# A minibinder for the DjlA N-terminal domain

How does a small helical protein settle onto a surface where aromatic rings lie among acidic and basic side chains? Covering nonpolar surface is generally favorable, but covering a charge strips away water that must be compensated. This site posed that problem on a co-chaperone DjlA N-terminal domain-containing protein from Oscillatoriales. Every structure and every effect on binding described here was computed, not measured.

Target sequence: MSISMEEVYKIVGLWFFQDTFGWHLSELPPNETYEALTKAMLICAKGDGVLAPEERDWIIGFSAVRGMQPTLIEEMKKYEATEDLEEVISRTPQAIKAKRAAIYYAIKACSADAEYHKNEQAYVRKMAGLIGVSEEEVTQLEAMYFEEERLREKRVKLLFPEGLPYSS

Starting binder: GETRVTVLERLFAAFIDFKSETGGAYASQVYELAGAFADAYEQVDPDDADGLKALVREALDERSEYNPDLLDRARALVA

Here is the predicted structure of the unmutated complex.
């Protein structure tokens, strides 16, 4: 018997929550929580400027691996990130509880092309203030970002000491 | 006035600029210093900016072989 695509998304999403957060979920979060959180991350990453394709791709990829479904993926590819952040984050209790994650993953998305610029740092802090994430909390999240990058470099060097095993 | 938050923010801003300007060539050194500074941040009271600066200077001195421009940027912020 073949596995449905819906079952595939569940397998991958539940795996990701366990691997990334240590959470043993029996079901994926409600579909609307993906939308609000994905929009919040895109708004935070855009800032006062332009949402870079690499940042959008990173954020969509992060939401997709957690179980965001294809129709919502297509919507997020076209999303202009012009909505009010305070309203977006307030749409569901789950998004409110995940406001620090929205900030954290915006930091990671802005760093996706190995460039997290001073202007993006200032904008992320502005967005955090709008949704009640303190400057101390943002500083702690930035510290965690650097630590995750350090650990990733150590792991990759240990696993692949001769570098990427694929051509380019 | 300065607090542990404002000191660390300035240090992280300098690291972000340095990493970008060098194309990530010294990313390992940036990450190692950031970790040491985050550890120091947790050891001082919120209003103890001078205590954080002292710990940061110690961490920089322990890594005196790191990129000189990176070290100089950080030292200037905790002088």
């Amino acid at each position: 018997m073949s596995i449905s695509m819906e079952e595939v998304y569940k397998i991958v999403g539940l795996w990701f929550f366990q691997d990334t957060f240590g959470w043993h979920l029996s079901e994926l979060p409600p579909n609307e929580t993906y939308e609000a959180l994905t929009k919040a991350m895109l708004i935070c990453a855009k800032g006062d400027g332009v949402l870079a394709p690499e940042e959008r791709d990173w954020i969509i990829g992060f939401s997709a691996v957690r179980g965001m479904q294809p129709t919502l993926i297509e919507e997020m590819k076209k999303y202009e990130a012009t909505e009010d952040l305070e309203e977006v984050i307030s749409r569901t209790p789950q998004a409110i509880k995940a406001k620090r994650a929205a900030i954290y993953y915006a930091i990671k998305a802005c760093s996706a092309d190995a460039e997290y610029h001073k202007n993006e740092q200032a904008y992320v802090r502005k967005m955090a203030g709008l949704i009640g994430v303190s400057e101390e909390e943002v500083t702690q999240l930035e510290a965690m970002y650097f630590e995750e990058e350090r650990l990733r470099e150590k792991r990759v060097k240990l696993l692949f000491p001769e570098g990427l095993p694929y051509s380019s | 006035g300065e607090t542990r938050v404002t000191v660390l923010e300035r240090l992280f801003a300098a690291f972000i600029d340095f990493k970008s300007e060098t194309g990530g060539a010294y990313a390992s050194q940036v990450y190692e210093l950031a970790g040491a500074f985050a550890d120091a941040y947790e050891q001082v009271d919120p209003d103890d900016a001078d205590g954080l600066k002292a710990l940061v200077r110690e961490a920089l001195d322990e890594r005196s072989e790191y990129n000189p421009d990176l070290l100089d940027r950080a030292r200037a912020l905790v002088a």

Each trial mutated the incumbent, the best binder up to that point.

## The second helix and target Arg150

The first trial, Val30Ile/Tyr31His, underperformed the starting design in silico. Binder Tyr31 had lain against target Phe146, Glu149 and Arg150, while Val30 only grazed Phe146. The variant could not be placed reliably. A smaller, more polar histidine may have covered that patch less well, but the two mutations were not tested separately.

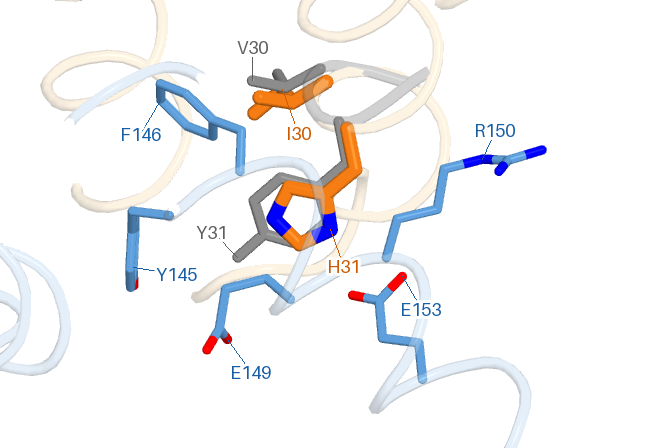
Val30Ile/Tyr31His near target Phe146, Glu149 and Arg150, with old side chains in gray, new ones in orange and target residues in blue. Only one of the repeated predictions is pictured each time, with dashes for its possible hydrogen bonds; the discussion ignores those that don't recur across predictions.

Glu32Val came out about level with the incumbent and was not kept. Binder Glu32 had formed a salt bridge with target Arg150, which valine cannot do. That pair may have contributed little, although the variant's position was too uncertain to show whether anything replaced it.

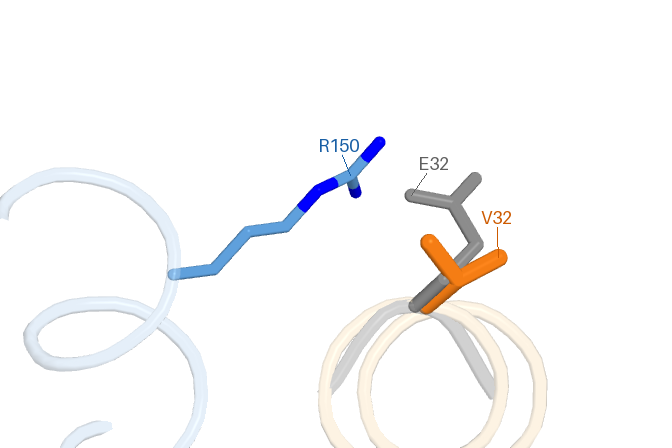
Glu32Val beside target Arg150.

## The first helix and the target's aromatic patch

Ile16Phe outperformed the incumbent in silico by a wide margin and was carried forward. The isoleucine, on the binder's first helix, had touched target Tyr116 and His117. Phenylalanine kept Tyr116 and reached Gln121, Glu142, Tyr145 and Phe146, suggesting that a broad, flat ring filled the space among the target's aromatics better. Elsewhere, binder Ser20 gained a hydrogen bond to the backbone of target Ala114, and binder Val30 settled against Phe146.

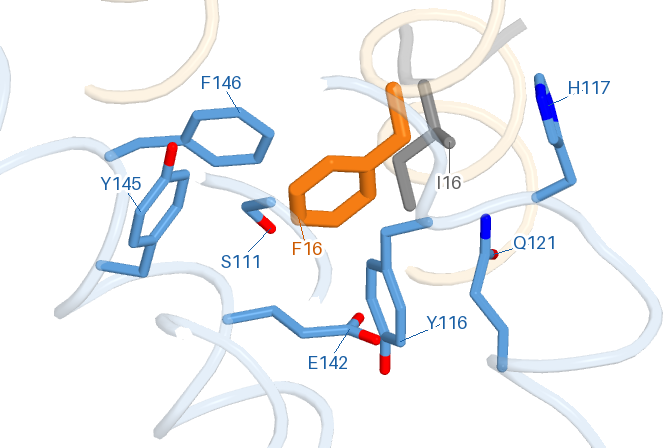
Ile16Phe among target Tyr116, His117, Gln121, Glu142, Tyr145 and Phe146.

Glu9Ser/Phe16Leu greatly underperformed the new incumbent in silico. Binder position 9 exchanged a salt bridge with target Arg125 for a backbone hydrogen bond to Gln121. Leu16 still met target Tyr116 and Phe146 but lost Gln121, Glu142 and Tyr145. The reduced packing was a plausible cause, though this trial alone could not apportion the loss.

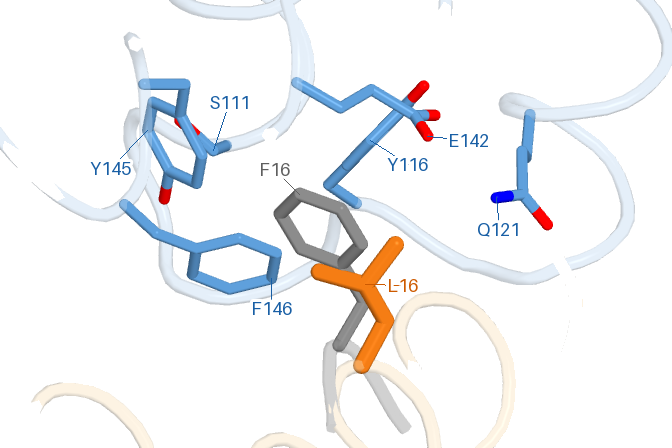
Phe16Leu, from the double mutant, with target Tyr116, Tyr145 and Phe146.

Phe16Leu alone also underperformed heavily in silico, and gave no dependable model of the complex. Replacing the ring was therefore enough to cause a large loss. With both leucine and isoleucine inferior here, hydrophobicity without aromatic size and shape seemed insufficient.

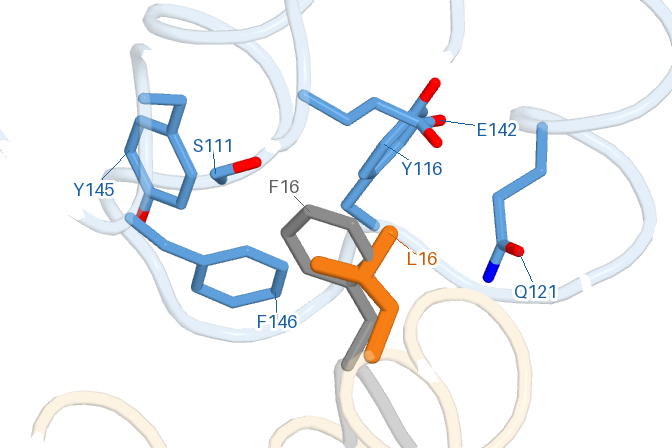
The single mutation Phe16Leu near target Tyr116, Glu142, Tyr145 and Phe146.

With Phe12Asp/Ser20Asn, the design underperformed severely in silico. Binder Phe12 had rested on target Thr139, Glu142, Ala143 and Phe146, and binder Ser20 had bonded to the Ala114 backbone. No reliable arrangement emerged. Aspartate would remove a ring and bring negative charge toward Glu142, a likely penalty, but Asn20 may have contributed.

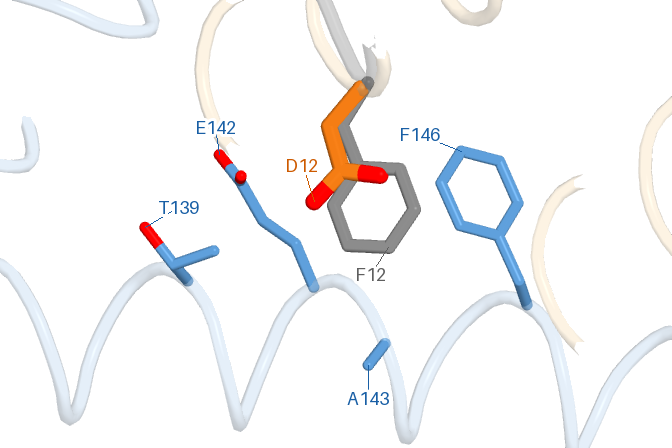
Phe12Asp laid onto the earlier design's pose, with target Thr139, Glu142, Ala143 and Phe146.

Next came Phe15Val, which underperformed by a large margin in silico. Binder Phe15 had only brushed target Phe146, and the variant's placement was uncertain, so the contacts did not explain the result. The ring may have supported the binder's own fold, and valine is also a poorer helix former.

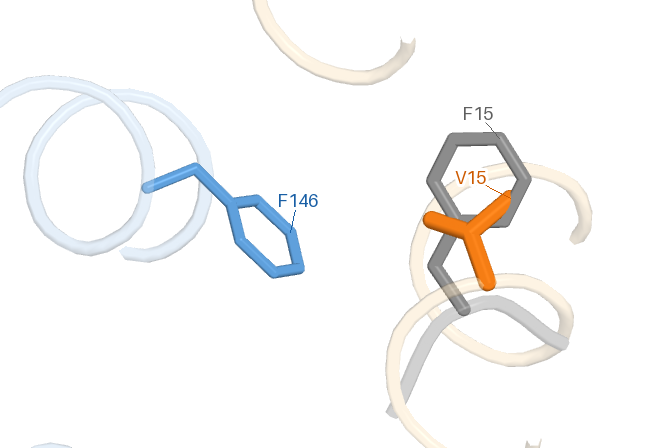
Phe15Val superimposed on the earlier design's pose, beside target Phe146.

## Around target Glu135, Glu136 and Thr139

Glu9Ser by itself outperformed the incumbent in silico and joined Phe16 in the design. Binder Glu9 had paired with target Arg125 but also sat close to the negative Glu135, whereas serine lay against Thr139. Relief of that repulsion may have outweighed the lost salt bridge. The result also pointed to leucine as the liability in Glu9Ser/Phe16Leu.

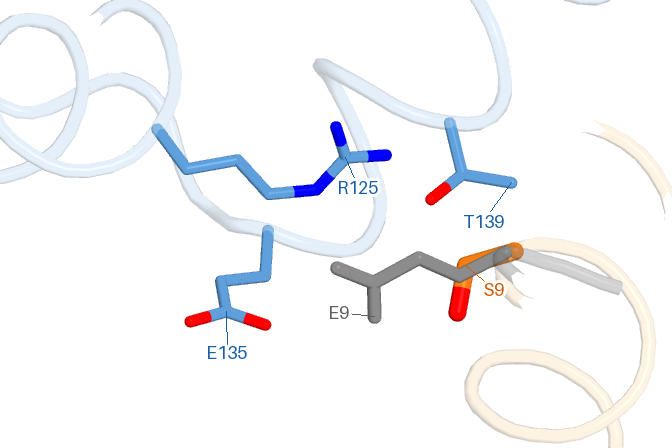
Glu9Ser with target Arg125, Glu135 and Thr139.

Leu8Pro greatly underperformed in silico. Binder Leu8 had leaned on target Thr139, and the variant had no trustworthy placement. Proline lacks the backbone hydrogen that a helix needs, so it probably distorted the first helix as well as removing the leucine contact.

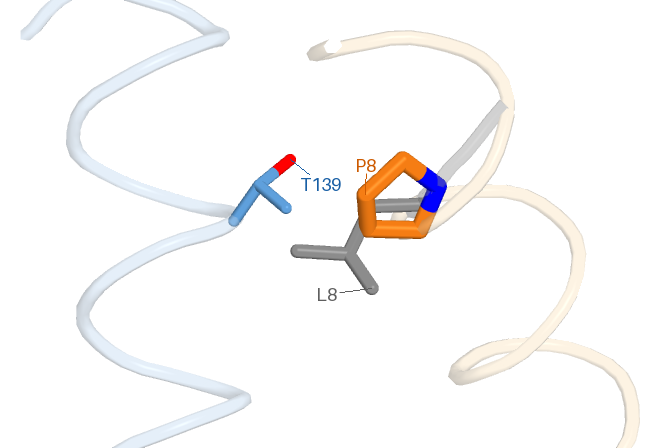
Leu8Pro next to target Thr139.

The Arg4Tyr variant underperformed sharply in silico. Binder Arg4 had made a salt bridge with target Glu136, while tyrosine found no lasting partner, and binder Tyr41 lost its hydrogen bond to the same glutamate. Losing these interactions with nothing in return may have been costly, or the ring may simply have fitted poorly.

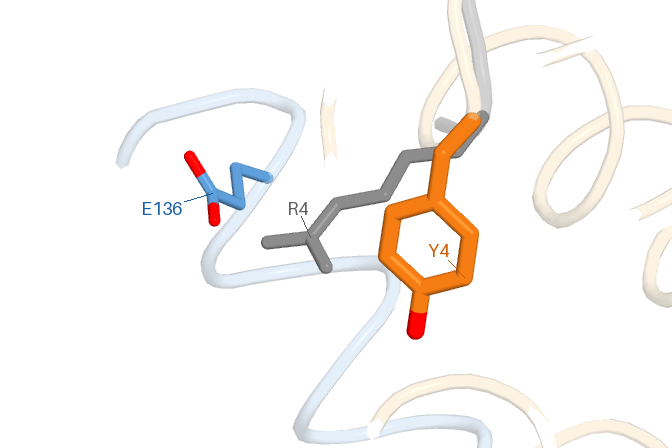
Arg4Tyr next to target Glu136.

## Along the target helix from Glu136 to Phe146

Ala34Met underperformed the incumbent by a wide margin in silico. Ala34, on the binder's second helix, had sat directly against target Phe146. There was probably no room for a long side chain, though no reliable model was available to confirm a clash.

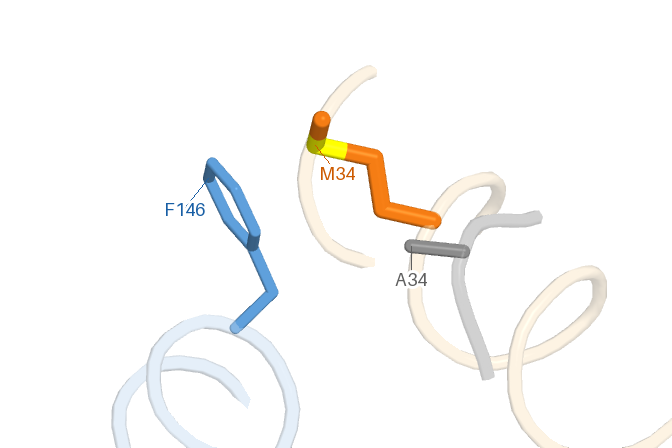
Ala34Met beside target Phe146.

Val5Ile/Phe12Arg heavily underperformed in silico, leaving the binder's position unresolved. Binder Val5 had contacted target Glu136, and Phe12 had covered the target helix between Thr139 and Phe146. Putting a charge in place of that ring was the more drastic change and the likelier cause, but neither mutation was isolated.

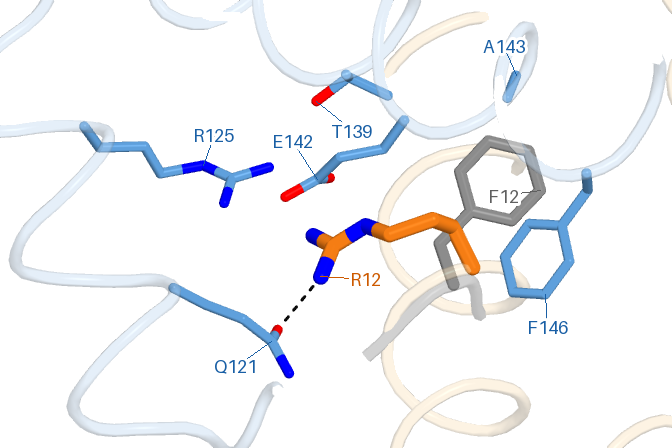
Phe12Arg near target Thr139, Glu142, Ala143 and Phe146.

Val5Asn/Ala13Ser outperformed the incumbent in silico, and both mutations were kept. Binder Asn5 stayed against target Glu136 and added a hydrogen bond to Thr139. Binder Ala13 had scarcely reached target Gln121, whereas serine bonded to both Gln121 and Lys118. Compact polar groups seemed to suit these polar neighbors, although the gain could not be assigned to either alone. It came even though binder Arg4 and Tyr41 lost their bonds to target Glu136, and binder Phe16 its contact with Gln121, so those interactions were apparently dispensable here.

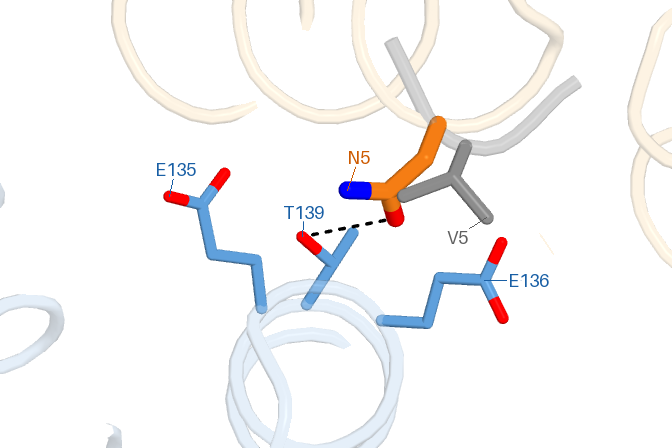
Val5Asn with target Glu135, Glu136 and Thr139.

Against this incumbent, Phe12Lys/Pro46Tyr greatly underperformed in silico and could not be positioned with confidence. Binder Pro46, in a loop, had only skimmed target Glu136. Loss of the Phe12 packing was again the natural suspect, but replacing the proline could also have altered the fold.

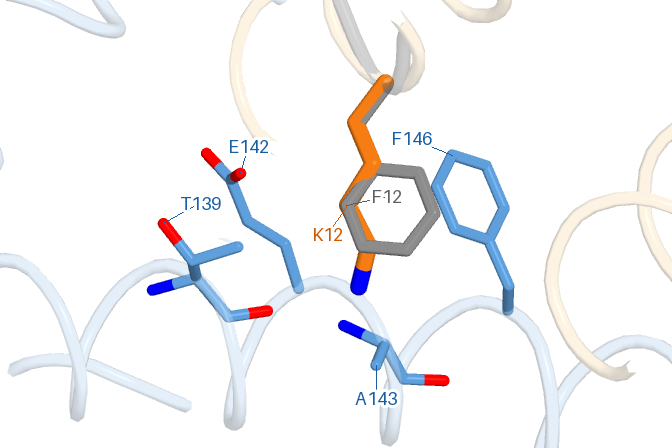
Phe12Lys laid onto the earlier design's pose, near target Thr139, Glu142, Ala143 and Phe146.

Phe12Met underperformed in silico. Methionine retained target Ala143 and Phe146 but let go of Thr139 and Glu142. New contacts from binder Arg4, Ser9 and Phe15, to target Glu136, Arg125 and Phe146 respectively, did not compensate. A flexible nonpolar chain appeared to be only a partial substitute for the ring.

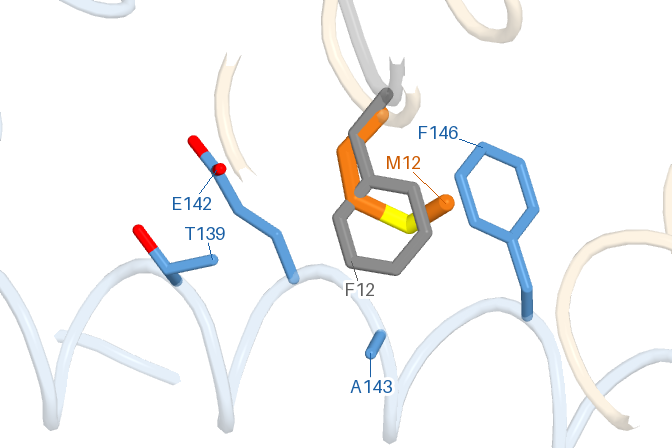
Phe12Met with target Thr139, Glu142, Ala143 and Phe146.

## Target Tyr116 and its polar neighbors

The pair Phe16Tyr/Tyr41Leu underperformed severely in silico. Binder Tyr16 kept target Tyr116, Tyr145 and Phe146 but lost Glu142. Binder Tyr41 had lightly touched target Glu136 and Gln140, and leucine made no stable contact. Binder Arg4 regained its salt bridge and Ser20 bonded to target Glu115, without rescuing the design. The added hydroxyl may have been hard to accommodate, or Tyr41 may have mattered to the fold.

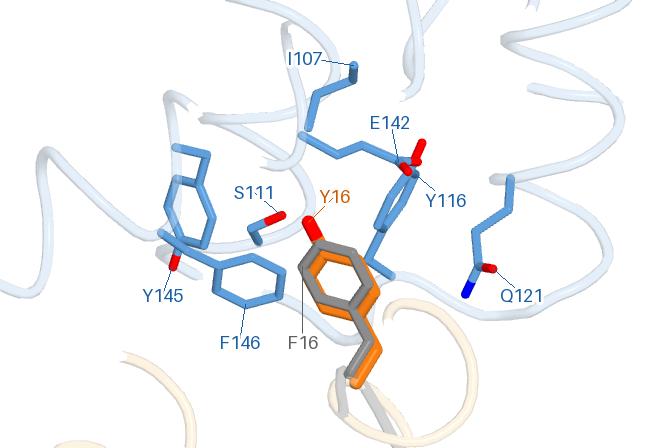
Phe16Tyr among target Ile107, Ser111, Tyr116, Glu142, Tyr145 and Phe146.

Ser9Arg roughly matched the incumbent in silico, so serine stayed. Binder Ser9 by then only grazed target Arg125 and Thr139. Arginine formed a salt bridge with target Glu135 but lay against the positive Arg125, and these effects may have cancelled. Of the residues tried here, the acidic one seemed least suitable.

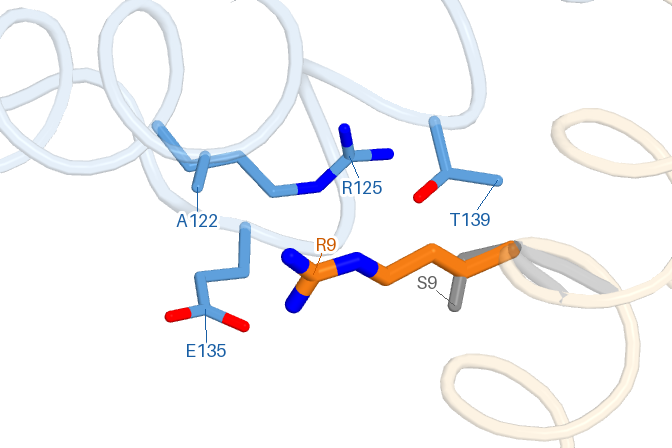
Ser9Arg near target Arg125, Glu135 and Thr139.

Ser13Asp underperformed the incumbent in silico. Binder position 13 lost its hydrogen bonds to target Lys118 and Gln121 and placed a carboxylate near Glu142. Binder Phe16 regained Gln121, and binder Asp17 added contacts with Lys118 and Gln121, but these presumably could not offset the lost bonds and the repulsion.

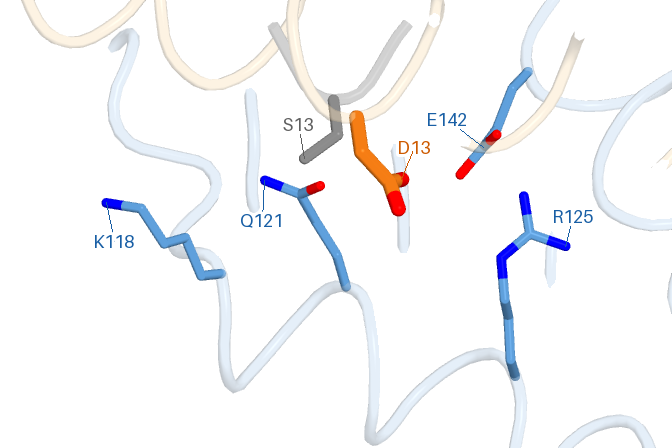
Ser13Asp with target Lys118, Gln121, Arg125 and Glu142.

## The whole interface

The best design was Val5Asn/Glu9Ser/Ala13Ser/Ile16Phe. It far outperformed the starting binder in silico, and its interface was predicted with confidence.

Final binder: GETRNTVLSRLFSAFFDFKSETGGAYASQVYELAGAFADAYEQVDPDDADGLKALVREALDERSEYNPDLLDRARALVA

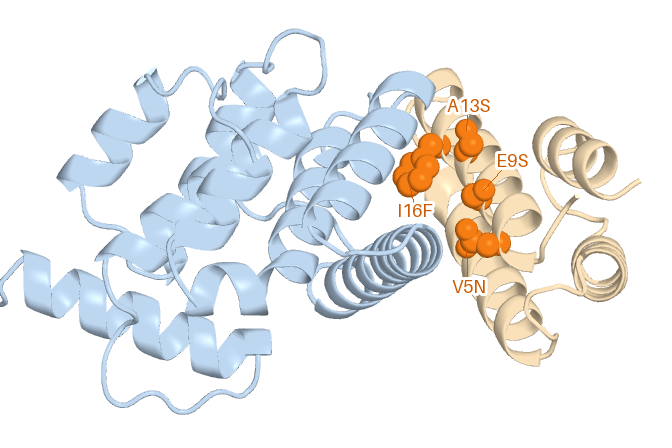
The final complex, with the target in pale blue, the binder in pale orange and the side chains that differ from the start as orange spheres.

The predictions favored an aromatic center, with phenylalanines at binder positions 12 and 16 meeting target Phe146, and Phe16 extending to Tyr116 and Tyr145. On the binder's second helix, Val30, Tyr31 and a small Ala34 covered the same Phe146. Binder Leu8, Phe15 and Arg4 were also best retained, although the last two made little direct contact in the final model.

Around that center, the predictions favored compact, neutral polar residues: serine at binder position 9, where arginine did about as well, and Asn5 together with Ser13, bonding to target Thr139, Lys118 and Gln121. They disfavored aliphatic replacements for the central rings, acidic side chains near target Glu135 or Glu142, bulk at position 34 and proline at position 8. Charge at position 12 also looked unfavorable, though it was only tried alongside other mutations. An added salt bridge was no guarantee of better predicted binding, particularly where a like charge lay next to its partner.